# Side-chain choices in a minibinder for peptide deformylase

The starting design is a 66-residue, three-helix minibinder that rests its first helix against Propionibacterium acidifaciens peptide deformylase and tucks its C-terminal tail into a pocket.

Target sequence: MRCRPRPPRVGIEQEEQMRSPAEWATTGNLLRITRWDEPVMSSPTRPVTDFGDELHQLVADMFRTMAAADGVGLAAPQIDSDLSIFVFNCPDADGRLIHGIVCNPVVTLPEGKDRRLVSEQEGCLSWPGAYQQLARPDFAICEGQDEDGEPVRVEGTGLLARCLQHETDHLHGTVFGDRLSKRSRRRLDEEKERLAPLYPDDWPIHPKRTAGEVDGR

Starting binder: MANEEELKKAAKVLIRIIENFLEQPEMYSEFKQKILRELLEALNSATSEEELRDAYEKYYPFLRRF

Structure prediction before any mutation:
């Protein structure tokens, strides 16, 4: 005798609508982005343990600030917070925009024969406008919690793989400049200094200047 | 060594990225939106590897800000 369970009675979905990056940004404050040499950027973060309104406001602030800075990722230290959280809105290898919020992230990278490095230009909002080549694995798995403390897992390919590694590094007090050769680091820092007149100290609260605005000769 | 098929695949991915960004105009500055539209036009009109590479190098840094 076969016994089939009855299908559950599923009415119309009652789940809360997931917020998009744009929806988050509407209630965010526009904040200053820290520079790479500020103390918060070289210190490890503390775990997120309270998934309440203060965290949700931080998330909104991060999305608003990331948007104003034209970023595809942002870690909490970049807005002077010591919490272990980053946000992203970043394309994968197929060109799909993937967005998310990851608290307490742990990144798993391929090892041995599965490890493939891609050397590409990488930028950081804490070196505004400057870029350098950096080799990173082309695949990453990032696991943690969302803004409500529920488990999340993100498989990164393409730029998203790089993003997950870059943002998680920030949460351990590592900036991408620390991964460069001395020569490449010098070029990165020189480029930042050359571009500095375009970026006010309180950028992106005060927006990026154009060359004409700076060069007021 | 540039494989024409590989270049066309890369260009399609770049176009898709730009189009997806442009569907979220509130998530970027007016300056970046202008640059993305200019780069999309350059990619759509490109007829050579050199033109594709020039567009890629101009566009790619604006995508890689973390």
């Amino acid at each position: 005798m076969r016994c089939r369970p009855r299908p559950p009675r599923v009415g119309i979905e009652q789940e809360e609508q997931m917020r998009s990056p744009a929806e988050w940004a509407t209630t965010g404050n526009l904040l200053r982005i820290t520079r790479w040499d500020e103390p918060v950027m070289s210190s490890p973060t503390r775990p997120v343990t309270d998934f309440g309104d203060e965290l949700h406001q931080l998330v909104a602030d991060m999305f608003r600030t990331m948007a104003a800075a034209d970023g595809v990722g942002l870690a909490a230290p970049q807005i002077d917070s010591d919490l272990s959280i980053f946000v992203f809105n970043c394309p994968d290898a197929d060109g799909r925009l993937i967005h998310g919020i990851v608290c307490n992230p742990v990144v798993t990278l391929p090892e041995g024969k599965d490890r493939r490095l891609v050397s590409e230009q990488e930028g950081c909002l804490s070196w505004p406008g400057a870029y350098q080549q950096l080799a990173r694995p082309d695949f990453a798995i990032c696991e943690g919690q969302d803004e409500d403390g529920e488990p999340v897992r993100v498989e990164g390919t393409g730029l998203l793989a790089r993003c997950l590694q870059h943002e998680t590094d920030h949460l351990h007090g590592t900036v991408f400049g620390d991964r460069l050769s001395k020569r490449s680091r010098r070029r990165l820092d020189e480029e930042k200094e050359r571009l500095a007149p375009l970026y006010p100290d309180d950028w992106p609260i005060h927006p990026k200047r154009t060359a004409g605005e700076v060069d007021g000769r | 060594m540039a494989n024409e098929e590989e270049l066309k695949k890369a260009a399609k991915v770049l176009i898709r990225i730009i189009e997806n960004f442009l569907e979220q105009p509130e998530m970027y500055s007016e300056f970046k939106q202008k640059i993305l539209r200019e780069l999309l036009e350059a990619l759509n009109s490109a007829t050579s590897e050199e033109e594709l590479r020039d567009a890629y190098e101009k566009y790619y840094p604006f995508l890689r800000r973390f």

Helix 1 lies along target Pro91, Gly95 and Leu97, while binder Ser29 and Lys32 meet target Asp70. The binder's Arg64, Arg65 and Phe66 form backbone hydrogen bonds at the pocket. All structures and binding effects here are computed, not measured in a laboratory. Each mutant is compared with the parent sequence, the best design up to that point.

## Arg65Tyr + Phe66Tyr

Binder Arg65 touches target Leu125 and Tyr131, and Phe66 sits against target Val72, Cys163 and His166. What happens when both become tyrosine?

Result: The pair is predicted to be tolerated, and the parent sequence stays. Tyr65 reaches target Pro128 and Trp203, while Tyr66 bonds to target Leu159 but loses the bond to Gln78. Gains and losses may cancel.

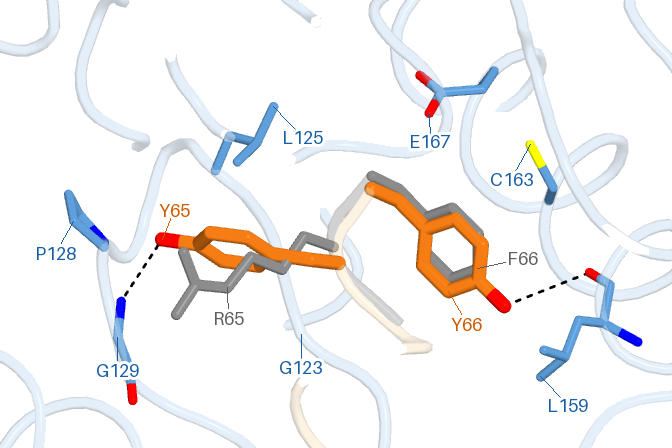
Arg65Tyr + Phe66Tyr near target Leu125 and Leu159, with old side chains gray, new ones orange and target residues blue. Dashes in these pictures mark polar contacts in a single prediction; the text counts only contacts that most of the models share.

## Val13Tyr + Gln24Ile

Binder Val13 grazes target Ala93, and Gln24 hydrogen-bonds to target Asn89. How do tyrosine and isoleucine compare?

Result: The mutant is predicted to bind worse. Tyr13 bonds to the backbone of target Asp92, and Ile24 meets target Leu97. Losing the Asn89 bond may contribute, though neither substitution is isolated.

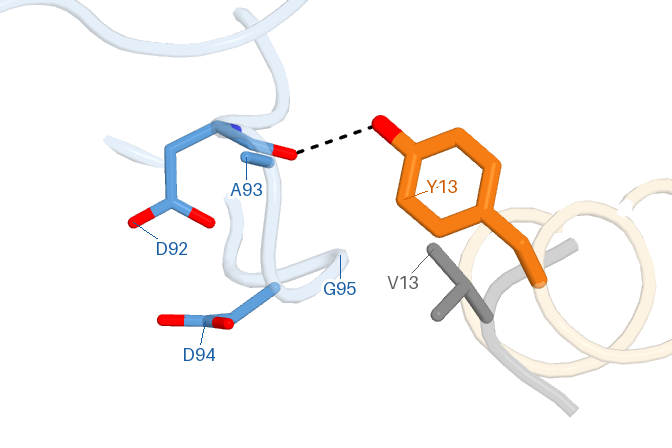
Val13Tyr beside target Asp92, Ala93 and Gly95.

## Lys32Leu

In helix 2, binder Lys32 leans on target Asp70 and hydrogen-bonds to its backbone. How does leucine fare?

Result: Lys32Leu comes out ahead in the prediction and is carried forward. Leucine still rests on Asp70, suggesting that nonpolar packing matters more here than lysine's charge or hydrogen bond.

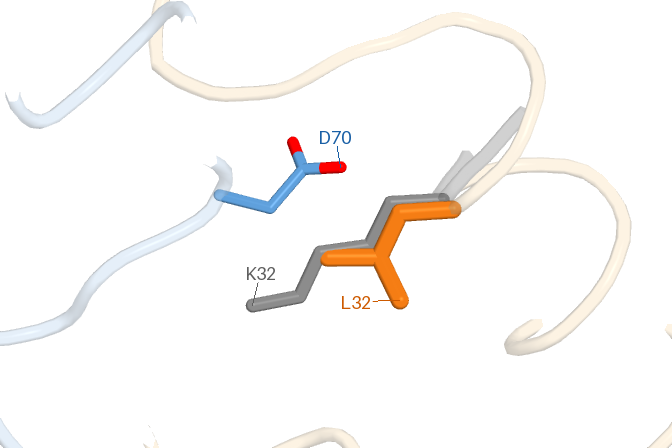
Lys32Leu beside target Asp70.

## Gln24Glu + Phe66Thr

Binder Gln24 bonds to target Asn89, while Phe66 fills the pocket lined by target Val72, Leu159 and His166. What do glutamate and threonine do?

Result: Together they are predicted to destabilize the complex. Glu24 loses the Asn89 bond. Thr66 hydrogen-bonds to target His166 but gives up much of the ring's packing, probably leaving the pocket underfilled. Either loss could be responsible.

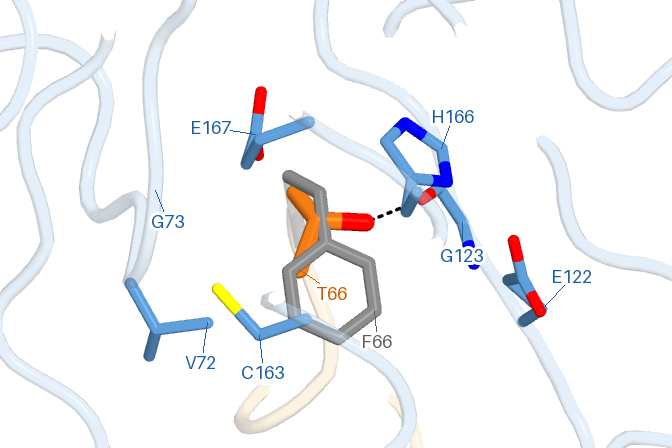
Phe66Thr among target Val72, Cys163 and His166.

## Asn20Glu + Leu32Lys + Asp54Lys

Binder Asn20 bonds to the backbone of target Gly95, Leu32 touches target Asp70, and Asp54 has no lasting target contact. What follows from changing the charge at each?

Result: This mutant comes out far behind in the prediction. Glu20 bonds to the backbone of target Leu97 instead, Lys32 regains its old bond, and Lys54 stays unengaged. Undoing Lys32Leu likely explains part of the drop.

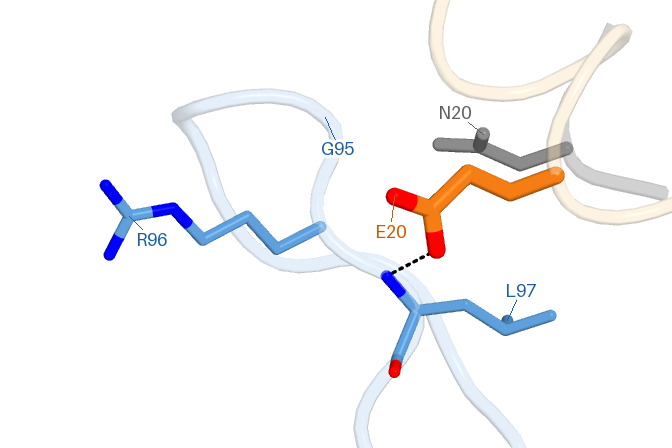
Asn20Glu beside target Gly95, Arg96 and Leu97.

## Phe21Met + Leu32Phe + Arg64Ser

Binder Phe21 contacts target Val72, Pro91 and Leu97, and Leu32 meets target Asp70. Arg64 forms a salt bridge with target Glu120 but lies near target Arg162. How does replacing all three turn out?

Result: The mutant is predicted to bind better and becomes the parent sequence. Met21 keeps only Leu97, Phe32 stays on Asp70, and Ser64 retains bonds to the backbone of target Gln121 and Gly123. Relief of repulsion between the arginines may help, but credit cannot be assigned.

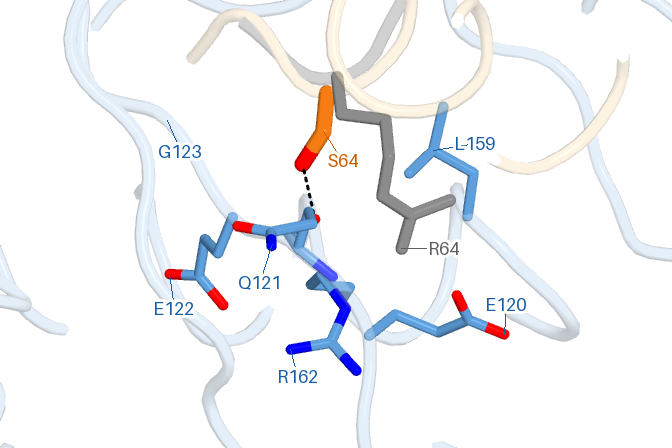
Arg64Ser near target Glu120, Gln121 and Arg162.

## Ser29Gln + Phe62His

Binder Ser29 holds target Asp70 through side chain and backbone, while Phe62 brushes target Tyr131. Do glutamine and histidine make a difference?

Result: Predicted binding is about level, so neither is kept. Gln29 trades the side-chain bond for packing against target Ala68 and Asp70, perhaps an even exchange. His62 remains peripheral.

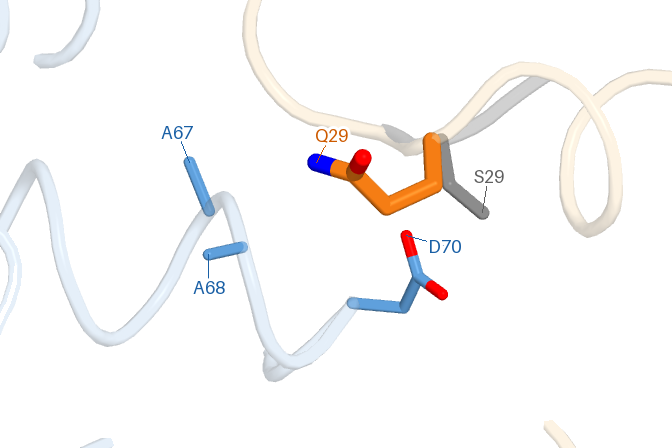
Ser29Gln beside target Ala68 and Asp70.

## Arg65Asn

Binder Arg65 now bonds to the backbone of target Ala69, Asp70 and Val72. What does the shorter asparagine do?

Result: It is predicted to be tolerated but is not adopted. Asn65 keeps the Asp70 and Val72 bonds and touches target Leu125, so positive charge appears dispensable.

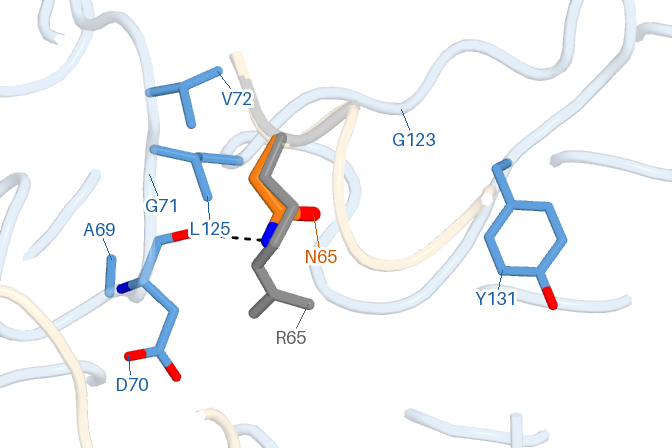
Arg65Asn near target Asp70, Val72 and Leu125.

## Ser29Thr + Arg65Asn

Binder Ser29 and Arg65 both hydrogen-bond to target Asp70. What if threonine accompanies the asparagine?

Result: The mutant roughly ties with the parent sequence in the prediction and is set aside. Both new residues still bond to Asp70, which may explain the tie. Asn65 also bonds to target Tyr131.

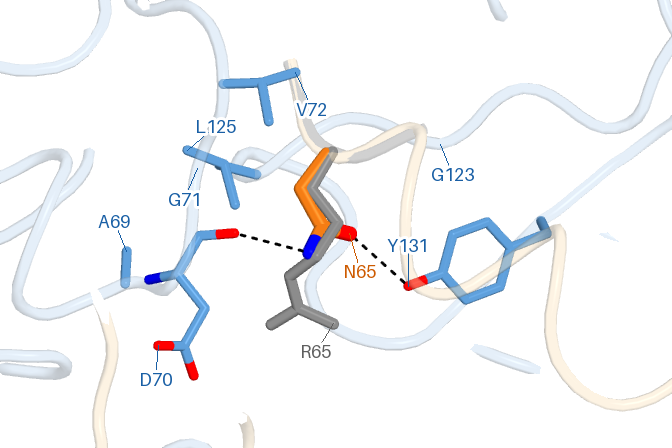
Arg65Asn with target Asp70 and Tyr131.

## Gln24His + Leu63Met

Binder Gln24 bonds to target Asn89, and Leu63 skims target Val72 and Leu159. How do histidine and methionine perform?

Result: By the model, binding is about as likely, and the parent sequence stands. Both new side chains make only glancing contact. The Asn89 bond disappears, so it seems not to be essential.

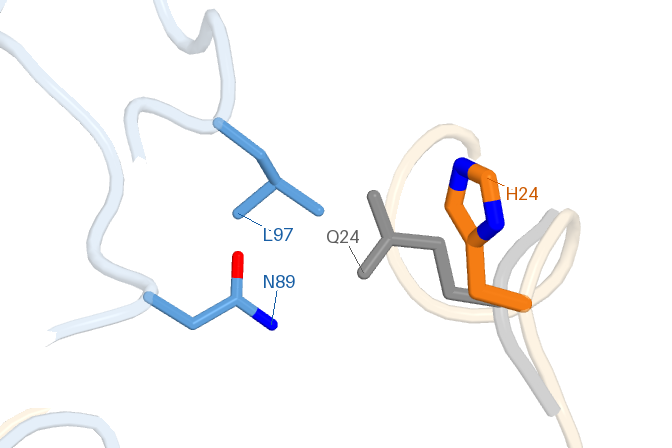
Gln24His near target Asn89 and Leu97.

## Arg65Tyr

Binder Arg65 reaches target Ala69 and Asp70. What does tyrosine do on its own?

Result: It is predicted to be neutral and is not kept. Tyr65 moves onto target Cys124 and Leu125 and bonds to the backbone of target Gly129 and Ala130. Its preserved backbone bond to target Val72 may matter more than the side chain.

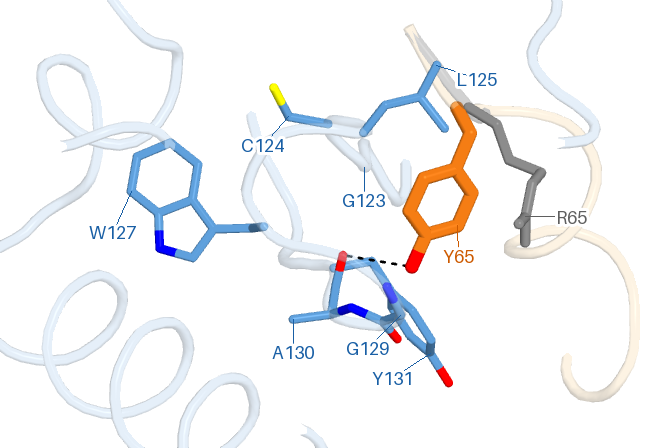
Arg65Tyr near target Leu125, Gly129 and Ala130.

## Met21Leu

In helix 1, binder Met21 rests against target Leu97. How does branched leucine compare?

Result: The substitution is predicted to be damaging. Leu21 still touches Leu97, but binder Gln24 and Glu26 let go of target Asn89 and Ala22, respectively. Branching may shift the neighboring loop in this background.

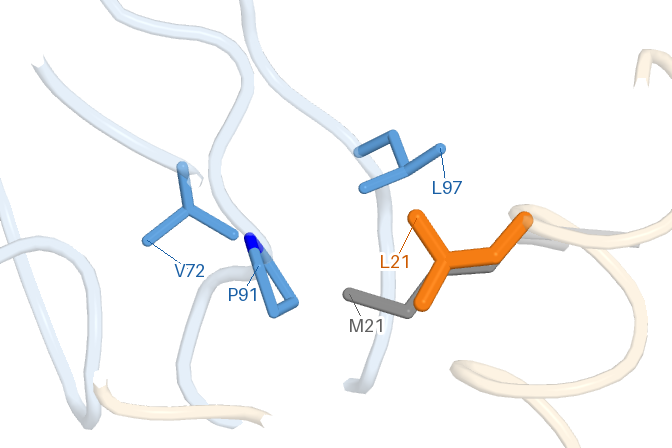
Met21Leu among target Val72, Pro91 and Leu97.

## Ile17Ser + Leu39Gly

Binder Ile17 lies on target Pro91 and Gly95, while Leu39 in helix 2 has no persistent target contact. What comes of shrinking both?

Result: The pair is predicted to be advantageous and enters the parent sequence. Ser17 keeps Pro91, and Gly39 remains unengaged. Binder Val13 and Gln24 gain packing on target Ala93 and Leu97, and binder Tyr56 bonds to target Glu120. The binder may settle closer, through either substitution or both.

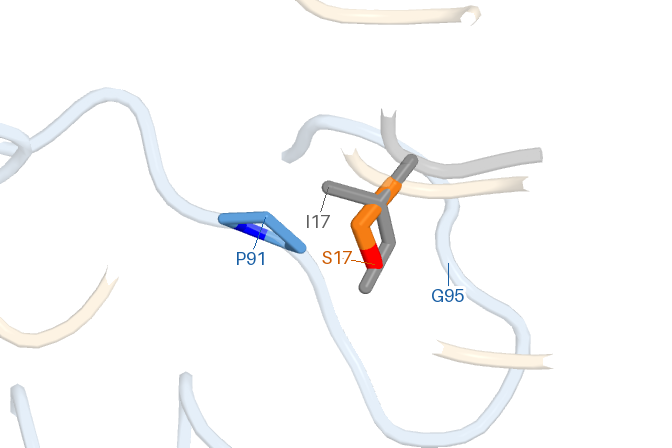
Ile17Ser beside target Pro91 and Gly95.

## Ser29Thr + Arg65Asn

In the updated parent sequence, Ser29 and Arg65 still hold target Asp70, and Arg65 also reaches target Leu125 and Tyr131. How does this pair fare now?

Result: The prediction again shows little change, and neither is retained. Thr29 and Asn65 preserve all those partners, probably making them near equivalents.

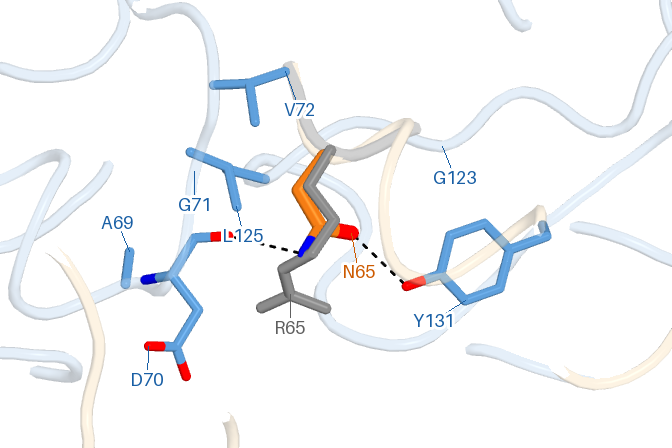
Arg65Asn among target Asp70, Leu125 and Tyr131.

## Met21Leu + Phe32Asn + Arg65Gln

Binder Met21 touches target Leu97, while Phe32 and Arg65 meet target Asp70. What do leucine and two amides bring?

Result: The combination is predicted to be tolerated, leaving the parent sequence in place. Leu21 and Asn32 keep their partners, while Gln65 leaves Asp70 but retains its backbone bond to target Val72. The contacts do not clearly explain why Met21Leu's earlier cost is absent.

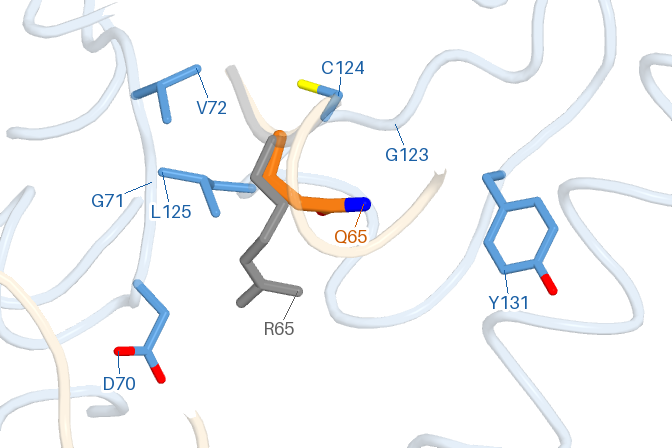
Arg65Gln near target Asp70, Val72 and Gly123.

## Ser17Arg

Binder Ser17 sits against target Pro91. What is the effect of a long, charged arginine?

Result: This mutant is less likely to bind, by the model. Arg17 adds contact with target Gly95, but binder Val13 and Tyr56 lose target Ala93 and Glu120. Those contacts are also missing with Ile17, suggesting that bulk here props the binder away.

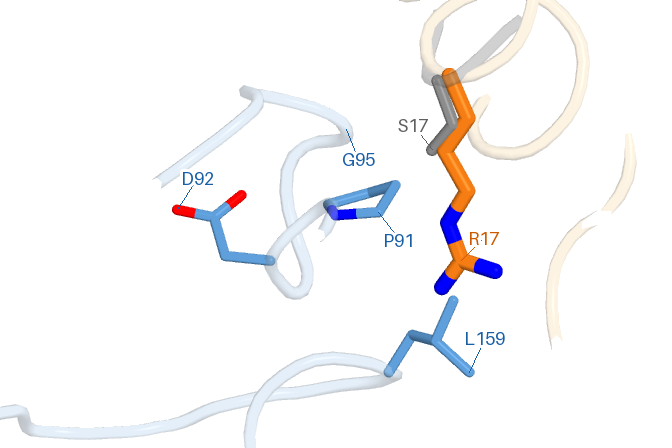
Ser17Arg beside target Pro91 and Gly95.

## Pro61Glu + Ser64Arg + Arg65Met

Binder Pro61 touches target Gln121 and Tyr131, Ser64 bonds to target Gln121 and Gly123, and Arg65 spans target Asp70 and Tyr131. What happens when all three change?

Result: Predicted binding hardly moves, and none is kept. Glu61 bonds to Gln121, and Met65 lies along target Leu125. Arg64 recovers the salt bridge with target Glu120, possibly offset by repulsion from target Arg162.

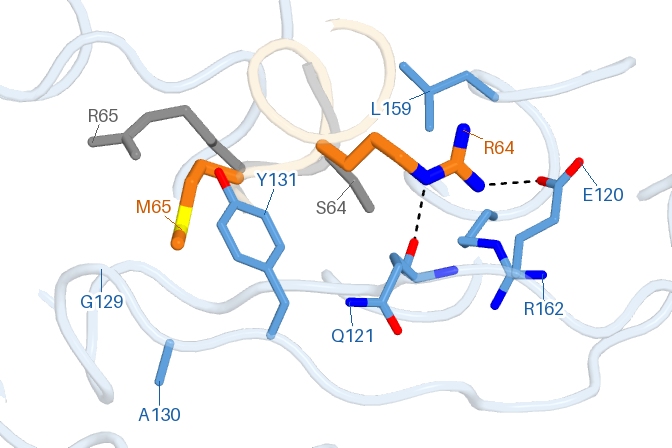
Ser64Arg + Arg65Met near target Glu120, Tyr131 and Arg162.

## The final design and what the target favors

The best design carries Ile17Ser + Phe21Met + Lys32Phe + Leu39Gly + Arg64Ser. It is predicted to bind far better than the start, with a confidently modelled interface.

Final binder: MANEEELKKAAKVLIRSIENMLEQPEMYSEFFQKILREGLEALNSATSEEELRDAYEKYYPFLSRF

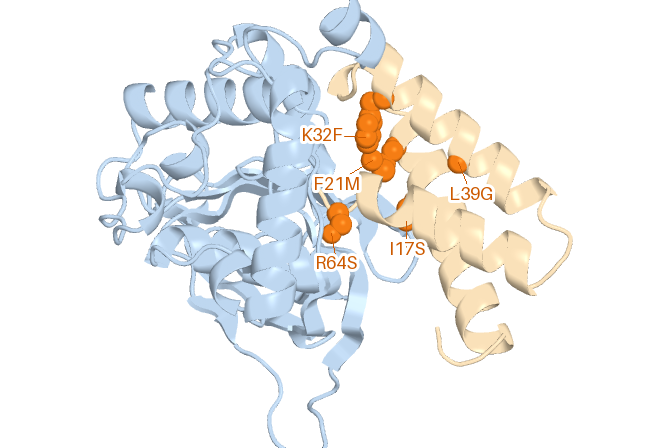
The final complex, with the target pale blue, the binder pale orange and side chains that differ from the start as orange spheres.

The predictions favor a binder tail that hydrogen-bonds to the backbone of target Val72, Gly123 and Leu125 and fills the pocket with an aromatic residue at 66. Serine suffices at binder position 64, and 65 accepts varied side chains.

Along binder helix 1, they favor a small residue at 17, asparagine at 20 and flexible methionine at 21, followed by glutamine or histidine at 24. Facing target Asp70, serine, threonine or glutamine suits binder position 29, and an uncharged residue such as leucine or phenylalanine suits 32.

The predictions argue against arginine at 17, lysine at 32 and Met21Leu on its own. Glutamate at 20, isoleucine or glutamate at 24 and threonine at 66 also warrant caution, although their evidence comes only from combined substitutions.